The starting design was a 64-residue, three-helix minibinder that lay with its first and third helices against a DUF2384 domain-containing protein from a Gammaproteobacteria bacterium.

Target sequence: MNNVATKMFFRLAEEWGLNRNQQITLLGAPSERTFYRWRSGHIAHLPHDTLERISVLSGIRDATHVLLPIPERANAWVKRPNETFGGRSALDVMLLGRVEHLYQVRRLLESWIA

Starting binder sequence: DEEIEEELEEIQEELEEAIPGPPPGFREKIEEKIEKVEKKHHHHHHHKKLIKKFKKVVKKIKKK

Predicted starting complex, target first:
């Protein structure tokens, strides 16, 4: 369960080209020591907040690939500046640090899907 | 080959820009562009799969 979640997150982080600080922010700001333990696969337990964040991030990634057929460009979209976000990217919104910012991006994408 | 990829990437860029809020008639505009590409390049087997994906996206976009 926890290994599946972290594998999904780190695959997503690779697809989105996230640096370490961005990954830490999206995971709920674990300590660097804890972050590297998670990355190495030595996971005893993930906090509920972190599991929720990974679930929402997975939903965002999935929605981008539903809406954007060319995968490389779908992965790049999260960093694309966007007028609806005031010139910020979806990733910039997600990096504001709270889980509701992740839901905000997911709701936007899902609002397109019939 | 390279021409069809460029045309599909152009359509994808329009999708990327429109995601925050599609203008009126956006779904119909994209559908028409996809059909035009499909007609022009019917012999490209590899790209038929990608064109089918673009058609599926149009179906998933909310009308209006």
């Amino acid at each position: 369960m926890n290994n599946v979640a972290t594998k999904m997150f780190f695959r997503l982080a690779e697809e989105w080209g996230l640096n370490r600080n961005q990954q830490i922010t999206l995971l709920g700001a674990p300590s660097e020591r804890t972050f590297y333990r998670w990355r190495s696969g030595h996971i005893a337990h993930l906090p509920h907040d972190t599991l929720e964040r990974i679930s929402v991030l997975s939903g965002i990634r999935d929605a981008t690939h539903v809406l954007l057929p060319i995968p490389e460009r779908a992965n790049a979209w999260v960093k694309r500046p966007n007028e609806t976000f005031g010139g910020r990217s979806a990733l910039d919104v997600m990096l504001l640090g709270r889980v509701e910012h992740l839901y905000q991006v997911r709701r936007l994408l899902e609002s397109w899907i019939a | 080959d390279e021409e069809i990829e460029e045309e599909l990437e152009e359509i994808q860029e329009e999708l990327e820009e429109a995601i925050p809020g599609p203008p009126p008639g956006f779904r119909e505009k994209i559908e028409e562009k996809i059909e035009k590409v499909e007609k022009k390049h019917h012999h490209h087997h590899h790209h038929k799969k990608l064109i089918k994906k673009f058609k599926k996206v149009v179906k998933k976009i909310k009308k209006k």

On binder helix 1, Glu16 formed salt bridges with target Arg73 and Arg80, and Ile19 sat among target Leu67, Leu68, Trp77, Leu109 and Trp112. Helix 3 ran along target Val66 to Ile70 and ended beside Trp112. All structures and binding outcomes were computed, and none was measured. Each mutant was built on and compared with the template, the best design up to that point. Replacements always refer to the binder.

For E16H with A18L, the predicted outcome was a large loss of binding. Binder Glu16 had paired with target Arg73 and Arg80, while Ala18 had rested on target Trp112. Histidine lacks the negative charge and leucine needs more room than alanine, but the mutant had no reliable docked structure from which to apportion the damage.

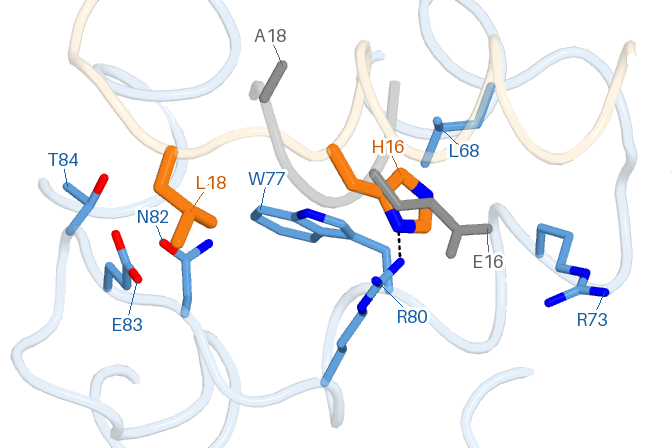
E16H and A18L near target Arg73, Trp77 and Arg80, with old side chains gray, new ones orange and target residues blue, as in all close-ups. Here and below, any dashes link polar atoms that lie close in one sampled model; only those that persist from model to model count as bonds in the text.

The combination F54W, V57I and K62T was a predicted loss for binding. In helix 3, Phe54 had covered target Pro69 and Ile70, Val57 had met Leu67 and Pro69, and Lys62 had lain along Ser111 to Ala114. The mutant could not be placed with confidence. Enlarging two neighboring side chains may have crowded the surface around target Pro69.

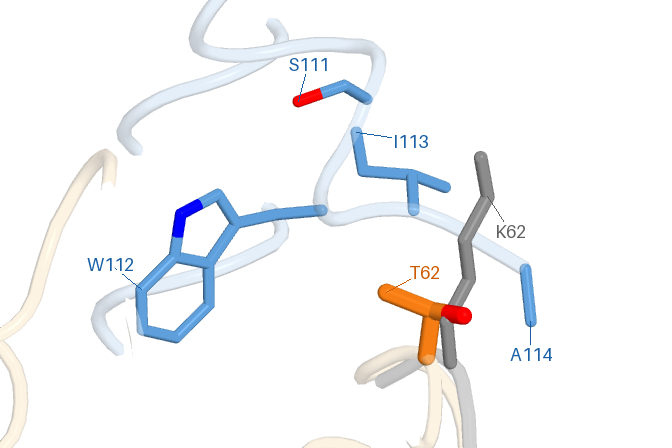
K62T beside target Ser111, Trp112, Ile113 and Ala114.

The mutant carrying I34V and K62E outperformed the template in predicted binding and replaced it. Position 34, in helix 2, made no stable target contact with either side chain. Glu62 only grazed target Ala114, giving up the lysine's hydrogen bonds to Ser111 and Trp112, and binder Gln12 left target Arg73. These contacts did not explain the gain.

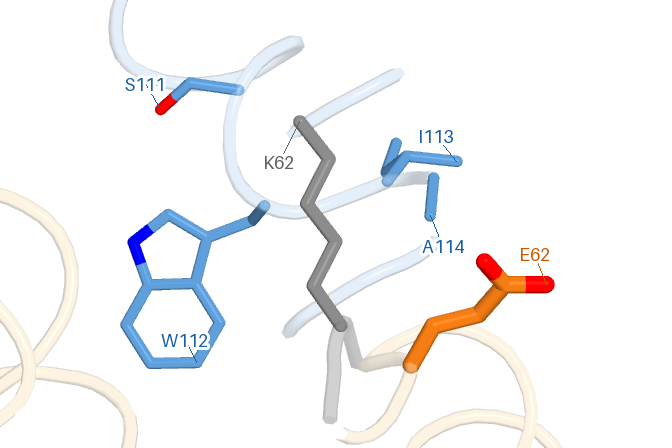
K62E beside target Ser111 to Ala114.

E16W with I19E looked like a large step backward in the predictions, and no dependable pose emerged. The pair exchanged the chemistry of two helix 1 sites: a bulky aromatic took the place of the carboxylate between the target arginines, and a carboxylate entered the hydrophobic pocket around target Leu67 and Trp77. Either mismatch could have been costly.

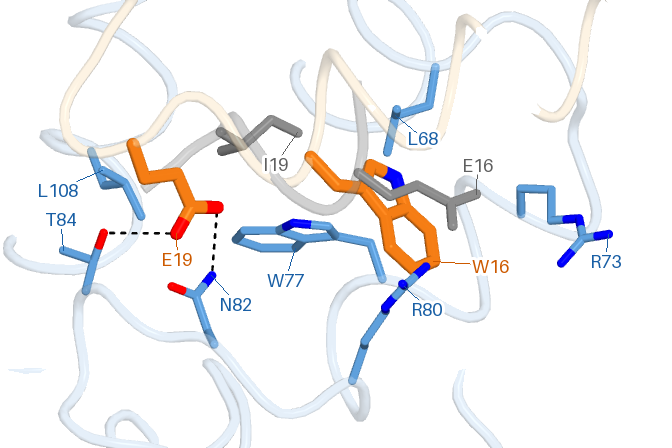
E16W and I19E near target Leu68, Arg73, Trp77 and Arg80.

With E16A and E62G installed, the mutant was predicted to be an inferior binder. Ala16 still touched target Leu68 and Arg80 and kept the backbone hydrogen bond to Trp77, but its salt bridges were gone, as was that between binder Glu17 and target Arg80. Gly62 had no lasting contact. Poorer charge pairing, or a helix end loosened by glycine, may have contributed.

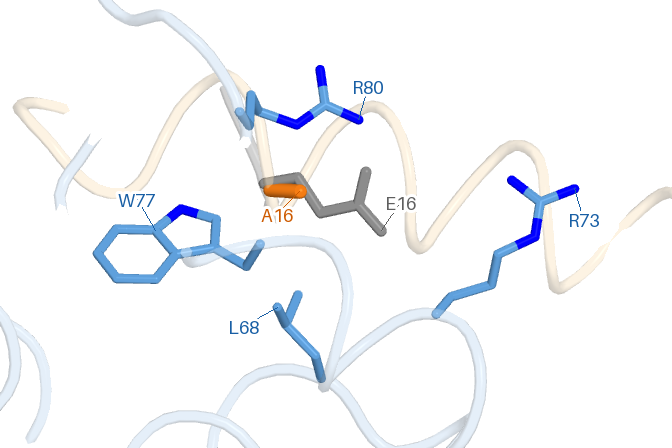
E16A facing target Leu68, Arg73, Trp77 and Arg80.

For E16A with L50I, the computed outcome was no appreciable change, and the template was retained. Ile50 in helix 3 kept target Pro69 but lost Ile70. Ala16 again gave up its salt bridges, although binder Glu9 now paired with target Arg73, perhaps in compensation. The carboxylate at position 16 was therefore dispensable in at least this setting.

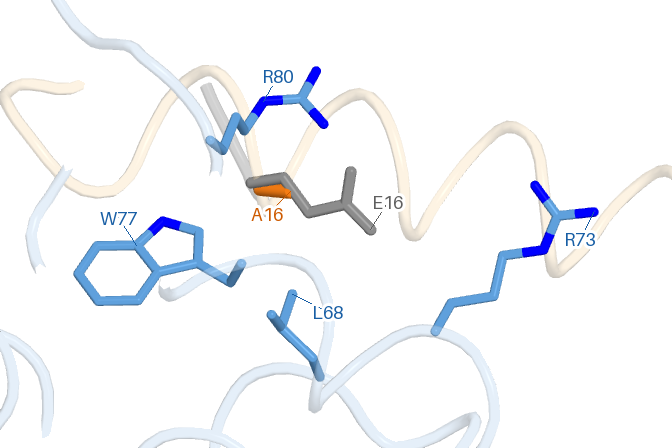
E16A with target Arg73 and Arg80, alongside Leu68 and Trp77.

Q12N, L15M and P20A together were predicted to be binding-neutral and were not adopted. The shorter Asn12 preserved the hydrogen bond to the backbone of target Ile70 and traded Leu68 for Arg73. Met15 packed against target Pro69, which leucine had only brushed, and Ala20 in the loop kept Thr84 while exchanging Asn82 and Leu108 for Phe85. Binder Ala18 and Leu50 lost their contacts, so gains and losses may have cancelled.

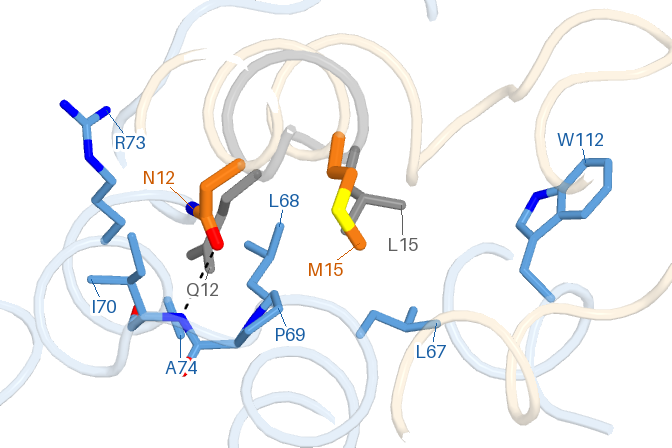
Q12N and L15M beside target Leu67 to Ile70 and Arg73.

The mutant bearing E9L and V57L fell short of the template in modelled binding. Position 9 moved from target Ile70 to Arg73, whose charge leucine cannot balance. Leu57 met the same target residues as valine, Leu67 and Pro69. Binder Glu13 lost its salt bridge to target Arg80 and Glu16 packed less against that arginine, suggesting that helix 1 had shifted unfavorably.

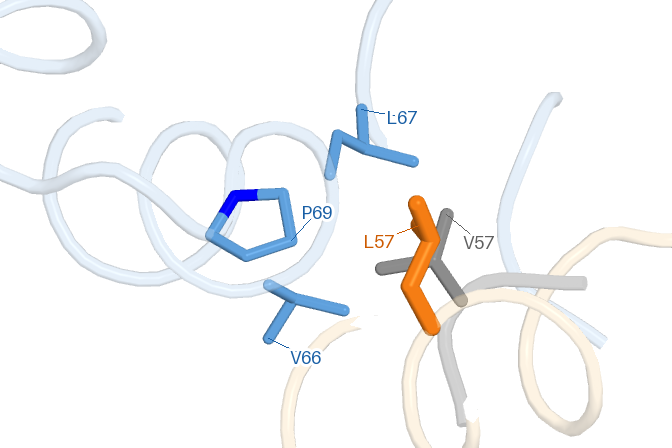
V57L against target Val66, Leu67 and Pro69.

Q12N, P20A and K56Y together appeared to improve predicted binding, and this mutant became the template. Asn12 again bonded to the backbone of target Ile70, and Ala20 gained a backbone hydrogen bond to target Thr84, which proline, lacking an amide hydrogen, could not donate. Tyr56 lightly touched target Val66, where lysine had made no steady contact. The earlier neutral mutant shared Q12N and P20A, so the difference lay in adding Tyr56, retaining Leu15, or both.

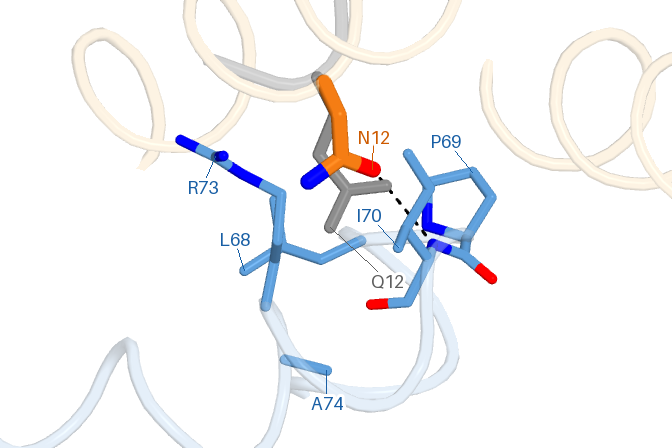
Q12N beside target Leu68, Pro69, Ile70 and Arg73.

With I19W and F54L in place, the mutant was predicted to be a far poorer binder and had no credible pose. Ile19 had filled the pocket lined by target Leu67, Leu68, Trp77 and Leu109, which was probably too tight for tryptophan. Leucine at position 54 also removed the aromatic face that had covered target Pro69 and Ile70.

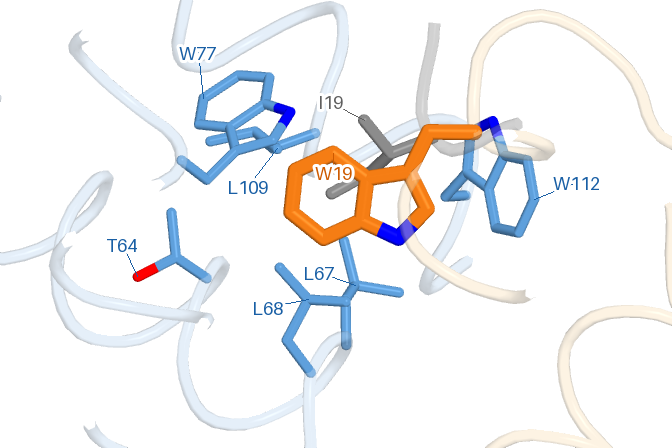
I19W among target Leu67, Leu68, Trp77, Leu109 and Trp112.

For A20V with V57I, the predicted outcome was a loss. Val20 kept the backbone bond to target Thr84 and additionally reached Trp77, Asn82, Phe85 and Leu109, so broader contact did not ensure a better result. Ile57 shifted from target Pro69 to Val66 while keeping Leu67. Every enlargement of Val57 had accompanied a loss, consistent with limited room there, though none was tested alone.

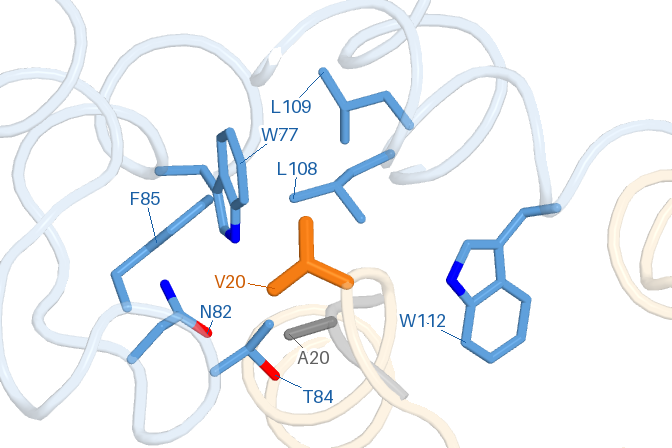
A20V near target Trp77, Asn82, Thr84, Phe85 and Leu109.

N12S with F54L was a large computed loss for binding, and the docking was uncertain. Both original side chains had touched target Ile70, Asn12 from helix 1 and Phe54 from helix 3. Serine may have been too short to preserve the hydrogen bond to its backbone, although F54L had also been present in an earlier large loss.

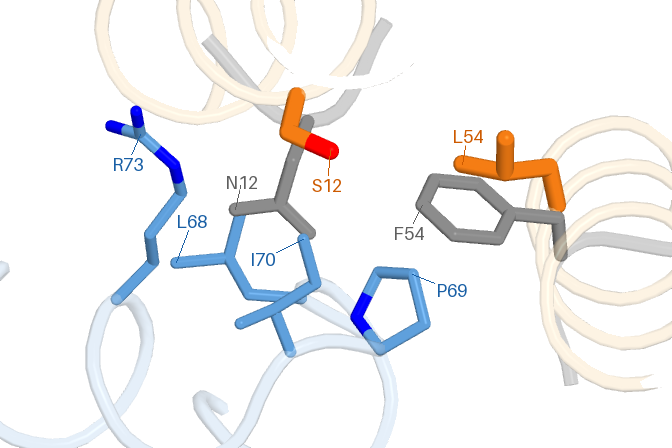
N12S and F54L around target Leu68, Pro69, Ile70 and Arg73.

The mutant carrying L15M and K60L surpassed the template in predicted binding and took its place. Met15 only skimmed target Leu67 and Leu68. Leu60 lost the backbone hydrogen bond to target Ala114 and lay loosely against Val66 and Trp112, nonpolar surroundings that plausibly suited leucine. Binder Asn12, Ala20 and Lys64 gained packing on target Leu68, Asn82 and Ser111, respectively, while Glu13 and Glu62 lost polar contacts. Any benefit may thus have been indirect.

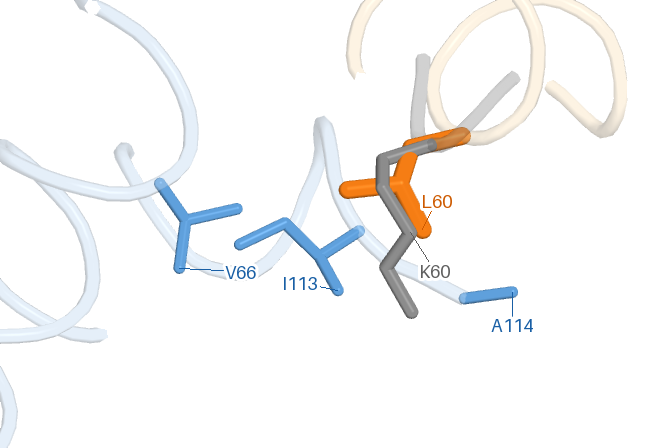
K60L near target Val66, Ile113 and Ala114.

I19V with K53G looked like a major setback in the predictions. Val19 retained target Trp77 and the backbone bond to Trp112, but no longer reached Leu67, Leu68, Leu108 or Leu109, apparently leaving the pocket underfilled. Gly53 gave up most of the lysine's packing on target Pro69 and may also have destabilized helix 3.

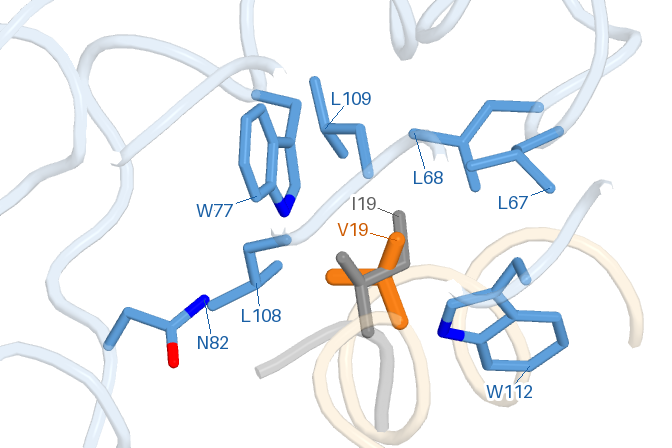
I19V among target Leu67, Leu68, Trp77, Leu108 and Leu109.

With N12R and F26T introduced, the mutant was expected to bind much less well, and its position on the target was unresolved. Asn12 had fitted against target Leu68, Ile70 and Arg73, where arginine would add bulk and a like charge. Threonine in helix 2 removed the Phe26 ring that had leaned on target Trp112. Their separate effects remained unknown.

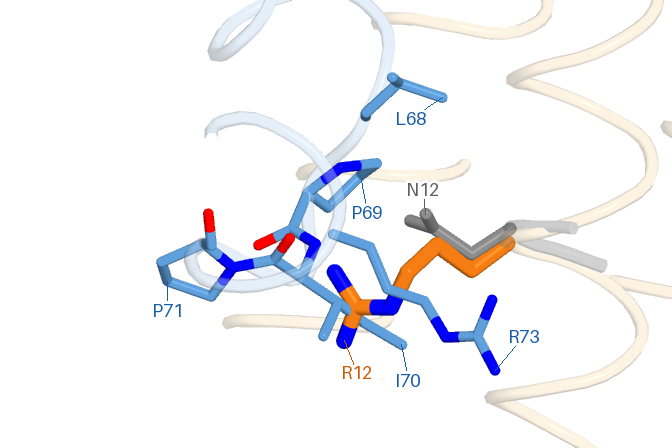
N12R, laid onto the earlier design's pose, beside target Leu68 to Pro71 and Arg73.

For E16V with F54Y, the modelled outcome was a large loss. Val16 stayed against target Leu68, Trp77 and Arg80 but lost its salt bridges and backbone hydrogen bond. Tyr54 kept target Pro69 but not Ile70, and binder Asn12 lost its bond to that residue. Because alanine had once been tolerated at position 16, the missing charge was probably not the whole cause; valine's poor fit in helices or the added tyrosine hydroxyl may have mattered.

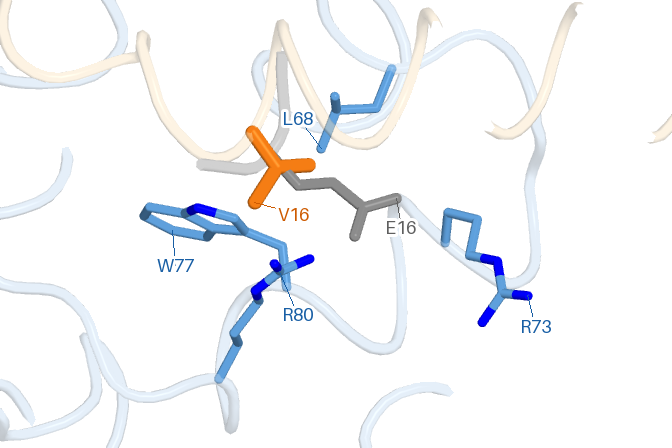
E16V facing target Leu68, Arg73, Trp77 and Arg80.

G21K with I61V was a predicted gain for binding and was carried forward. Lys21 in the loop grazed target Glu83 as well as Thr84, offering a complementary charge but no salt bridge. Val61 remained on target Trp112. Binder Met15 now packed on target Leu67 and Leu68, and Tyr56 on Val66, suggesting that the smaller valine may have let the binder settle closer.

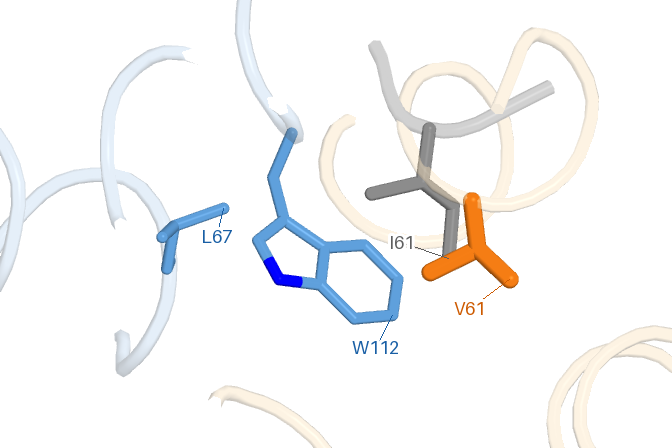
I61V beside target Leu67 and Trp112.

This last mutant was the best design overall, with a confidently modelled interface and far better predicted binding than the starting design. It carried Q12N, L15M, P20A, G21K, I34V, K56Y, K60L, I61V and K62E.

Final binder sequence: DEEIEEELEEINEEMEEAIAKPPPGFREKIEEKVEKVEKKHHHHHHHKKLIKKFKYVVKLVEKK

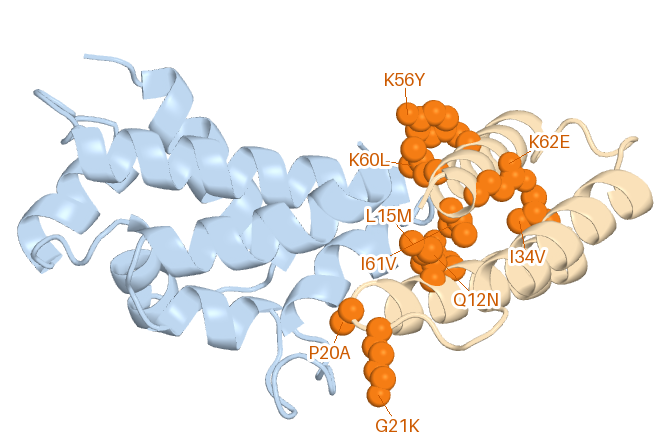
The final complex, with the target pale blue, the binder pale orange and side chains that differ from the start as orange spheres.

Because replacements were always combined, the preferences at single positions remained inferences. The predictions favored a hydrophobic core with isoleucine at binder position 19, filling the pocket of target Leu67, Leu68, Trp77, Leu108 and Leu109. They also favored Phe54 and a compact Val57 over target Pro69, with Met15, Pro22, Phe26 and Val61 surrounding target Trp112. At the margin, the preferred design placed Tyr56 on target Val66 and Leu60 on Ile113.

Around this core, the predictions favored acidic side chains at binder positions 9, 16 and 17 facing target Arg73 and Arg80, a short amide at position 12 bonding to the backbone of target Ile70, and alanine at position 20 with its backbone bonded to target Thr84. The changes to avoid, on this computed evidence, were a larger, smaller or charged residue at position 19, any tested substitute for Phe54, extra bulk at 57, histidine, tryptophan or valine at 16, serine or arginine at 12, and glycine in helix 3.